An arginine stood in a loop of the target, with a leucine on one side and an alanine and a phenylalanine on the other: a positive charge in nonpolar company, beside strands rich in valine. The target was an IrrE N-terminal-like domain-containing protein from Brevibacterium, possibly a single domain of it, and the binder was a nanobody, numbered sequentially along its chain.

Target: MKNLFALAESKGIKVQEVQLRAFRGFYVKEVKIIVVSSLLNTAQKRTTLAHELGHAHYGDEAVLDQPMHEWQERRADEWAAQFLIAPQQYAEAESLHGPHPGAIAQHLNVTRELTEVWQTLIRKAA

Starting binder: QVQLQESGGGLVQAGGSLRLSCAASGNISPDDFDGWYRQAPGKEREFVAAILNEDLIVYADSVKGRFTISRDNAKNTVYLQMNSLKPEDTAVYYCASLPYKYWGQGTQVTVSS

A model of the two together, with the target as the first chain:
């Protein structure tokens, strides 16, 4: 996996770990800060930081329109899945553990949810 | 659902001060990263300041040193103390609860020269 912190630094984005109880993280474009919850495990932190870097990649801003917000969230997840999960790594994990997203996620050190996003992307591309 | 109500706006002379308040009610999150945005006529909405807790406060460069954001957790209220006001600060000021799910109705601040 490429260093997510190096990517953030290259974009001038500060990453801060702060205790969050309800959210895993968020991105504030105007001041180029990503906050990641200090309560997360390593797979969750990797996945969350990649997700927020997805927002940074697309230049996402807060929106009031719920369908637009949901679309922003979906594409940030898709970006994170493609950034963190190489097809060769996925194929190796699947050959070892079967197509079970939980076991694959543990092998890849990402969340189950992100693995499911990746699986959906491959299904659409096929 | 969170309801946000701004108050404290008005007309003030350049160099003067105002204090804005944002009172939150409803299903308040412990992770509220509450902030202020502003929008002048014909311009895009602009970030002003946000506070999560005492260790994470962020200001836009245009207001650093003049504005101070604070929070009273007992009242679920966020304050924006605006000093050394300039005509360029004239705008509708909106309170927001991050991750930008809820907005107040806005309060007008007008700074006359």
């Amino acid at each position: 996996m490429k260093n997510l912190f190096a990517l953030a630094e290259s974009k001038g984005i500060k990453v801060q770990e702060v205790q969050l109880r309800a959210f895993r993280g968020f991105y504030v474009k105007e001041v180029k800060i990503i906050v990641v919850s200090s309560l997360l495990n390593t797979a969750q932190k990797r996945t969350t930081l990649a997700h927020e870097l997805g927002h940074a990649h697309y230049g996402d801003e807060a929106v009031l329109d719920q369908p637009m917000h949901e679309w922003q969230e979906r594409r940030a997840d898709e970006w994170a899945a493609q950034f963190l999960i190489a097809p060769q790594q996925y194929a190796e994990a699947e050959s070892l553990h079967g197509p079970h997203p939980g076991a694959i996620a543990q092998h890849l050190n990402v969340t189950r949810e992100l693995t499911e996003v990746w699986q959906t992307l491959i299904r659409k591309a096929a | 659902q969170v309801q946000l109500q701004e108050s404290g706006g008005g007309l003030v002379q350049a160099g003067g001060s105002l204090r804005l308040s944002c009172a939150a009610s409803g299903n308040i999150s412990p992770d509220d990263f509450d902030g202020w945005y502003r929008q002048a006529p014909g311009k895009e909405r602009e970030f002003v300041a946000a506070i999560l807790n005492e260790d994470l406060i962020v200001y836009a460069d245009s207001v650093k040193g003049r504005f101070t954001i604070s929070r009273d957790n007992a009242k679920n209220t966020v304050y924006l103390q605006m000093n050394s006001l300039k005509p360029e600060d004239t705008a509708v000021y909106y309170c927001a609860s991050l991750p930008y799910k809820y907005w107040g109705q806005g309060t007008q601040v007008t700074v006359s020269s």

All structures and binding changes here came from computation on predicted interfaces, and none was measured.

At the start, binder D31 in CDR1 lay along the target's L20–F23 loop and hydrogen-bonded to the backbone of R21, A22 and F23. Binder F33 met target F26, while L52 and V58 in CDR2 covered target V18, L20 and V31. In CDR3, P99 and Y100 rested on target F23 and A62. Each mutant was compared with the reference, the best design up to that point.

## Mutant 1: CDR1 and CDR2

S29L+D31N+F33I+L52K was predicted to bind far more loosely than the reference. No reliable pose emerged. The swaps removed D31's charge at the target loop, took away the ring against target F26, and put a charge where L52 had met nonpolar side chains. Any of these could have contributed.

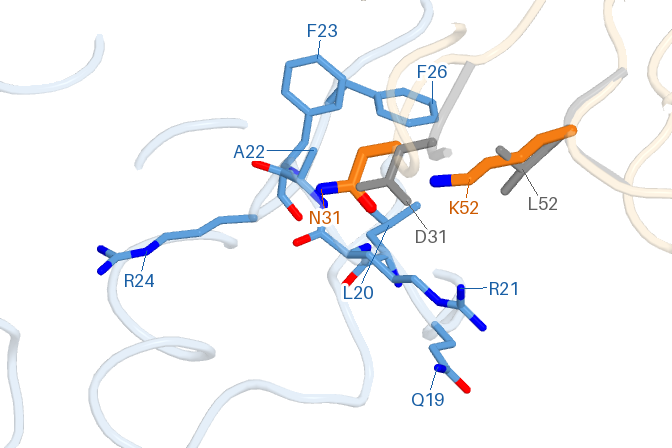
D31N and L52K are laid onto the earlier pose near target Q19–R24 and F26, with old side chains gray, new ones orange and target residues blue. Dashes in these pictures mark polar contacts in a single prediction; only those that persist from model to model count as bonds in the text.

## Mutant 2: position 52

The model suggested that L52N loosened binding, and it could not place the binder with confidence. Asparagine is close to leucine in size but polar, so it probably made a poor partner for target V18 and L20.

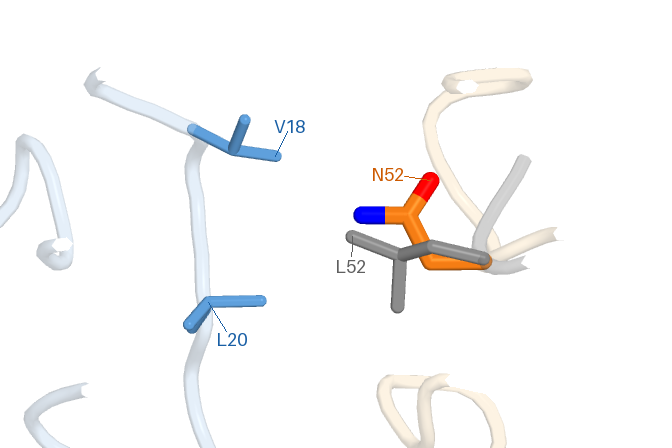
L52N is shown beside target V18 and L20.

## Mutant 3: positions 33, 52, 56 and 59

For F33D+L52M+L56I+Y59N, the computed verdict was a large loss. The pose was uncertain. Replacing the ring against target F26 with a carboxylate was a plausible cause, but the CDR2 swaps could not be cleared.

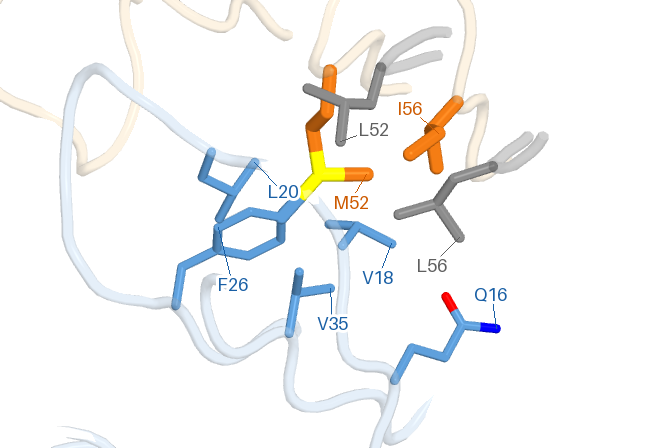
L52M and L56I are shown with target Q16, V18, L20, F26 and V35.

## Mutant 4: positions 52 and 59

Predicted binding deteriorated sharply after L52N+Y59S, again without a dependable pose. The loss exceeded that of L52N alone, hinting that binder Y59 mattered, although its glancing contact with target V31 did not explain why.

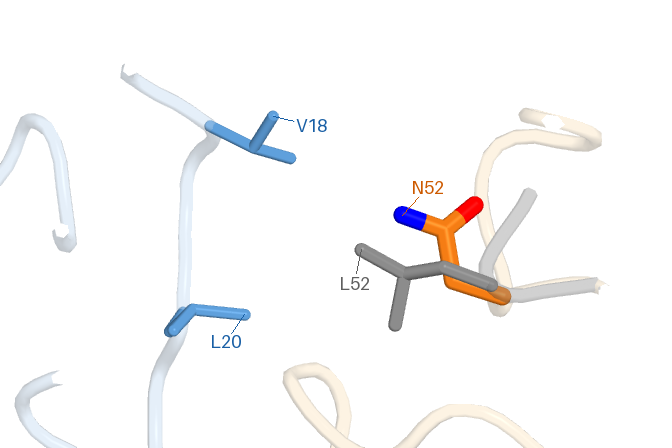
L52N is laid onto the earlier pose beside target V18 and L20.

## Mutant 5: CDR1 and CDR3

With P30D+D31R+L98H+P99F applied, binding was expected to stay about the same. The pose shifted. Binder R31 made no steady contact, but D30 formed a salt bridge with target R21, and binder D32 moved in to hydrogen-bond to that residue's backbone. H98 met target F23, F99 covered F23 and F26, and L52 left V18. Neighboring aspartates had apparently compensated for D31, and the starting design remained the reference.

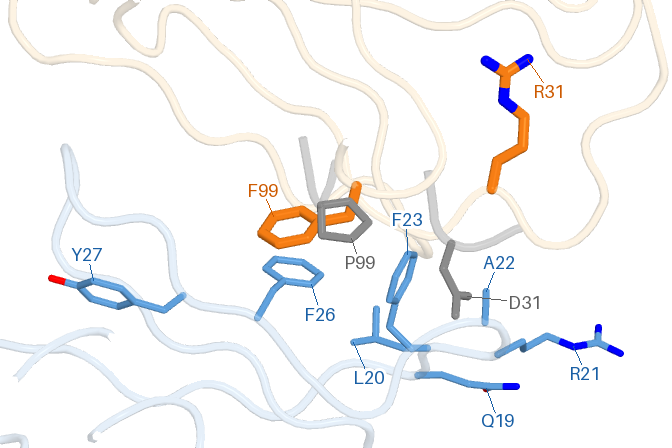
D31R and P99F are shown with target Q19–F23, F26 and Y27.

## Mutant 6: CDR2 and CDR3

When L52T+V58F+L98F+Y100W was introduced, predicted binding declined. No trustworthy pose was found. Threonine offered less nonpolar surface to target V18 and L20, and the other swaps all added bulk, so lost contact and crowding were both possible.

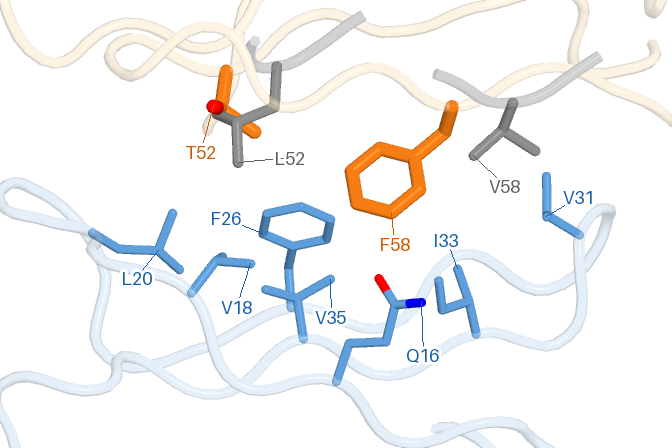
V58F and L52T are shown with target Q16, V18, L20, F26, V31, I33 and V35.

## Mutant 7: position 53

N53G gave a binder predicted to be far tighter, and it became the reference. N53 had only grazed target V18, and glycine only grazed V18, Q19 and L20, but the whole binder reseated. D32 took over the target loop from D31, lying against L20 and hydrogen-bonding to the backbone. Binder L52 moved to target F26, V28 and V35, V58 moved from V31 to I33, and E54 made a backbone hydrogen bond with target Q19.

Glycine has no side chain and allows backbone angles that other residues resist. Either property may have let CDR2 settle into this arrangement.

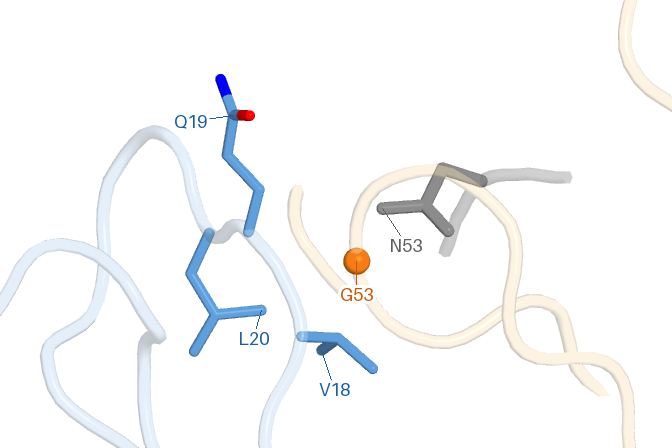
N53G is shown near target V18, Q19 and L20, with the old binder laid onto the new pose.

## Mutant 8: positions 52 and 99

Modeling suggested that L52Y+P99R greatly loosened binding. The pose could not be resolved. Tyrosine may have been too large for the patch at target F26, V28 and V35, while arginine brought a charge to the rings of F23 and F26.

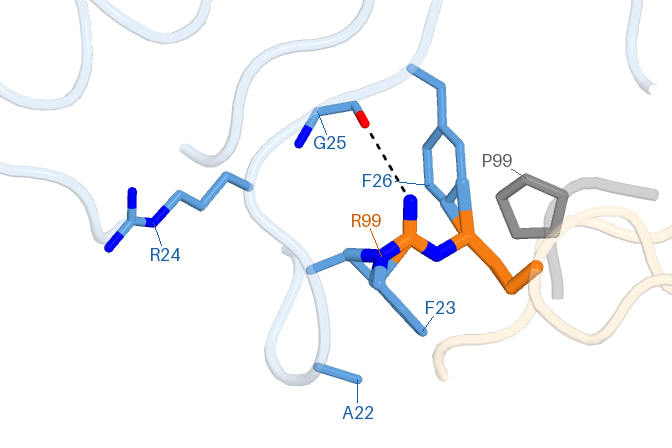
P99R is shown beside target A22–F26.

## Mutant 9: positions 54 and 58

E54H+V58W drew a predicted verdict of heavy loss. W58 reached both target V31 and I33, but the pose shifted, H54 lacked the backbone bond to Q19, and binder D32 lost hydrogen bonds to the target loop. The bulky indole may have displaced the binder, though its effect was not separated from the histidine's.

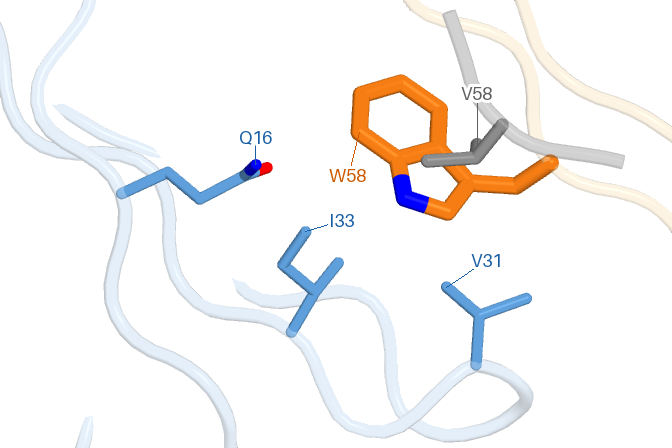
V58W is shown with target Q16, V31 and I33.

## Mutant 10: positions 99 and 100

Modeled binding improved after P99F+Y100L, and both swaps were carried forward. P99 had touched target F23 and F26, whereas F99 lay against F26 and Y27. L100 kept the tyrosine's contact with target A62. A ring among aromatic neighbors was a reasonable source of the gain, but neither swap was tested alone.

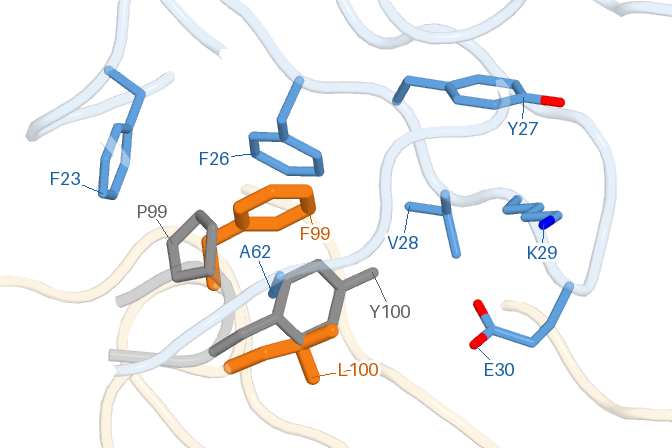
P99F and Y100L are shown with target F23, F26–E30 and A62.

## Mutant 11: all three CDRs

With D32V+L56K+L98I+F99L applied, predicted binding was greatly reduced. No convincing pose remained. Valine's side chain could not accept the target loop's backbone hydrogen bonds as D32 had, making it a leading suspect. The mutant also put a charge beside target Q16 and V18 and removed the ring from F26 and Y27.

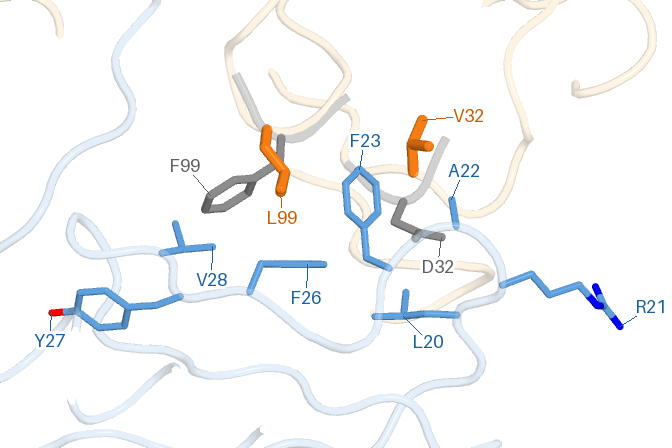
D32V and F99L are shown with target L20–F23 and F26–V28.

## Mutant 12: position 58

When V58L entered the reference, computed binding declined. Leucine still touched target I33, and binder F33 and W103 gained contacts. Yet CDR2 slipped: L52 left target V28, L56 left Q16, and E54 lost its bond to Q19. Even one extra carbon seemed enough to disturb the fit.

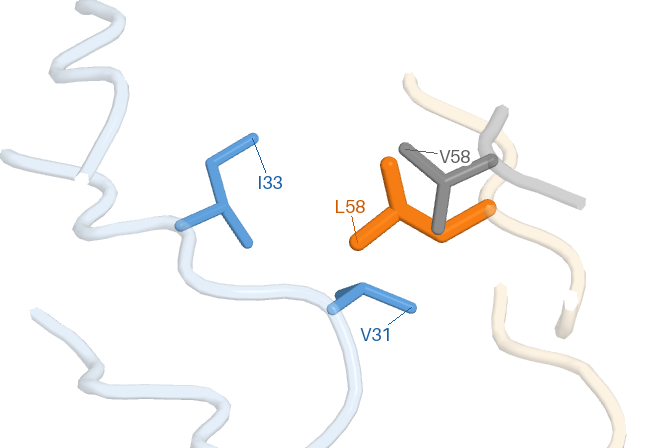
V58L is shown beside target V31 and I33.

## Mutant 13: position 53

G53D produced a far looser binder in the prediction. Aspartate merely brushed target V18, as asparagine had, and the pose shifted so that binder D31 again replaced D32 at the target loop. This reversal supported the inference that the favored seating depended on glycine.

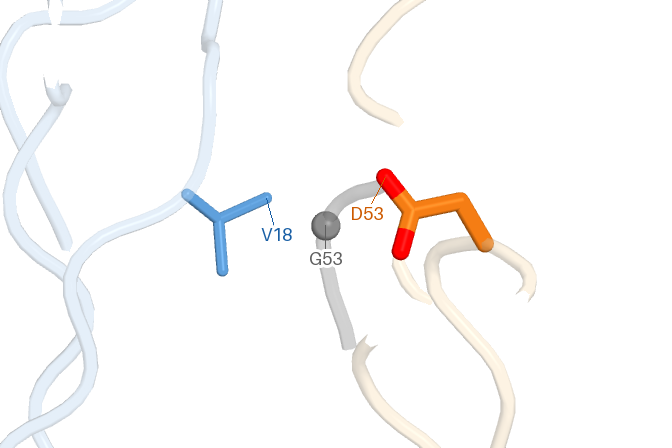
G53D is shown beside target V18, with the old binder laid onto the new pose.

## Mutant 14: positions 58 and 101

The modeled complex indicated that V58L+K101R loosened binding. K101 had skimmed target L64, whereas R101 lay against H69, in a helix, and hydrogen-bonded to it. However, binder L52 lost target V28 and V35. The new bond apparently did not offset the cost already seen with V58L.

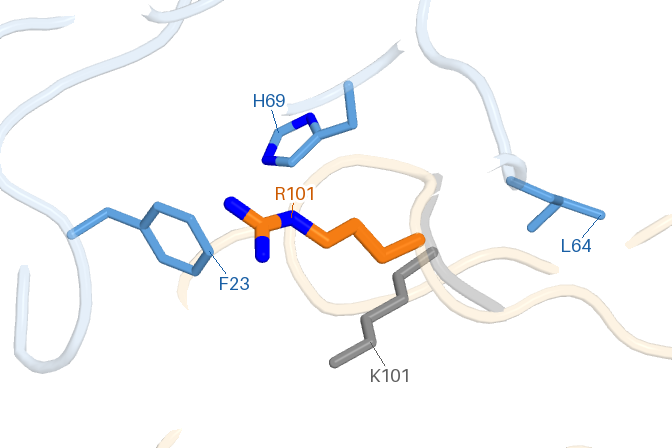
K101R is shown with target F23, L64 and H69.

## Mutant 15: positions 31, 52, 54 and 101

For D31K+L52I+E54D+K101R, the predicted verdict was a gain, and the mutant became the reference. D54 formed a salt bridge with target R21 in place of E54's backbone bond to Q19. I52 kept target F26 and V35 but not V28, and binder F33 regained F26. K31, like the aspartate it replaced, made no steady contact, and R101 only brushed target Q66 and H69. The salt bridge was an attractive explanation, but no swap was isolated.

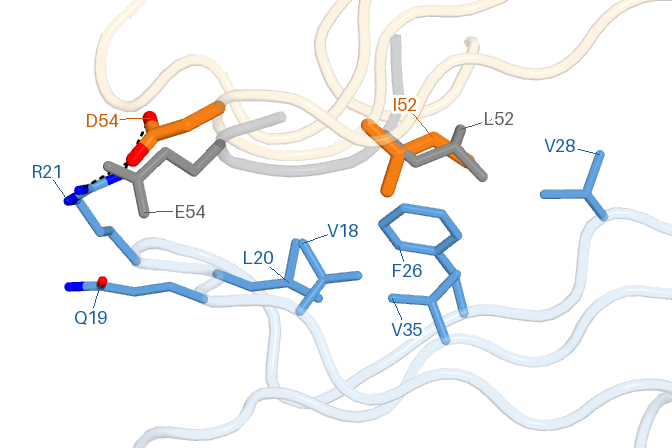
L52I and E54D are shown with target V18–R21, F26, V28 and V35.

## Mutant 16: position 30

Predicted binding remained comparable after P30I, which was not kept. Proline had touched target R21 and A22, while isoleucine touched only A22, and binder W103 gained L64. The position appeared tolerant.

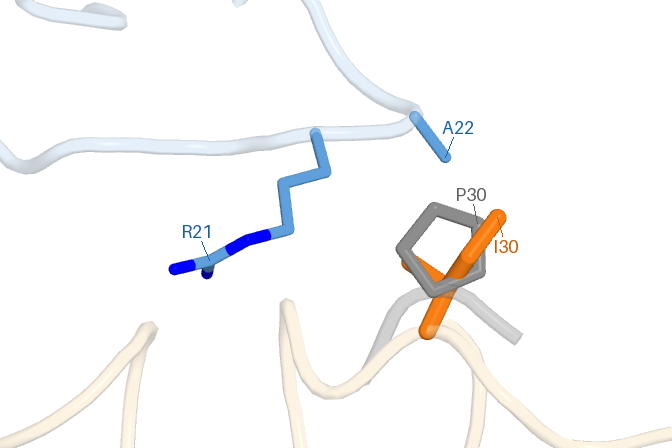
P30I is shown beside target R21 and A22.

## What the target wanted

The best design was mutant 15, carrying D31K+L52I+N53G+E54D+P99F+Y100L+K101R. It had a confidently modeled interface and was predicted to bind far more tightly than the start.

Final binder: QVQLQESGGGLVQAGGSLRLSCAASGNISPKDFDGWYRQAPGKEREFVAAIIGDDLIVYADSVKGRFTISRDNAKNTVYLQMNSLKPEDTAVYYCASLFLRYWGQGTQVTVSS

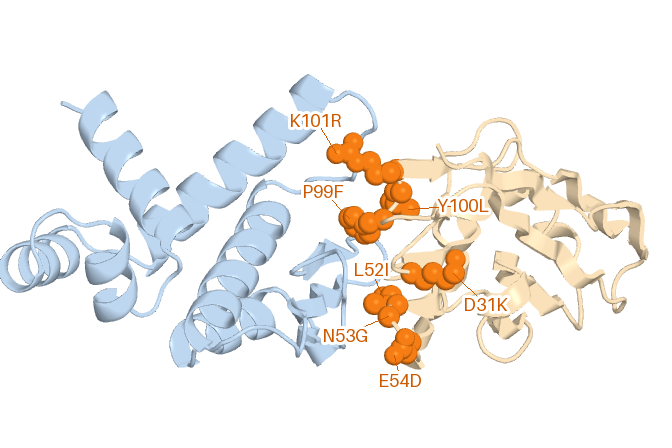
The final complex is shown with the target pale blue, the binder pale orange and the side chains that differ from the start as orange spheres.

The predictions favored glycine at binder position 53, the only swap to bring a gain on its own. It went with a pose in which binder D32 hydrogen-bonded to the backbone of target R21–F23. In the best design, a second aspartate at 54 paired with R21's charge.

Along the target's strands, they favored modest aliphatic side chains: leucine or isoleucine at 52 against F26 and V35, leucine at 56 against Q16 and V18, and valine at 58 against V31 and I33. Binder F33 and F99 supplied rings for target F26, with L98 and F99 on F23 and L100 on A62, although their separate contributions were untested.

The clearest things to avoid were asparagine or aspartate at 53, a polar residue at 52, and extra bulk at 58. Removing D32 or F33 also accompanied large predicted losses, always alongside other swaps. Added contacts did not pay in the model when CDR2 or D32 lost its place.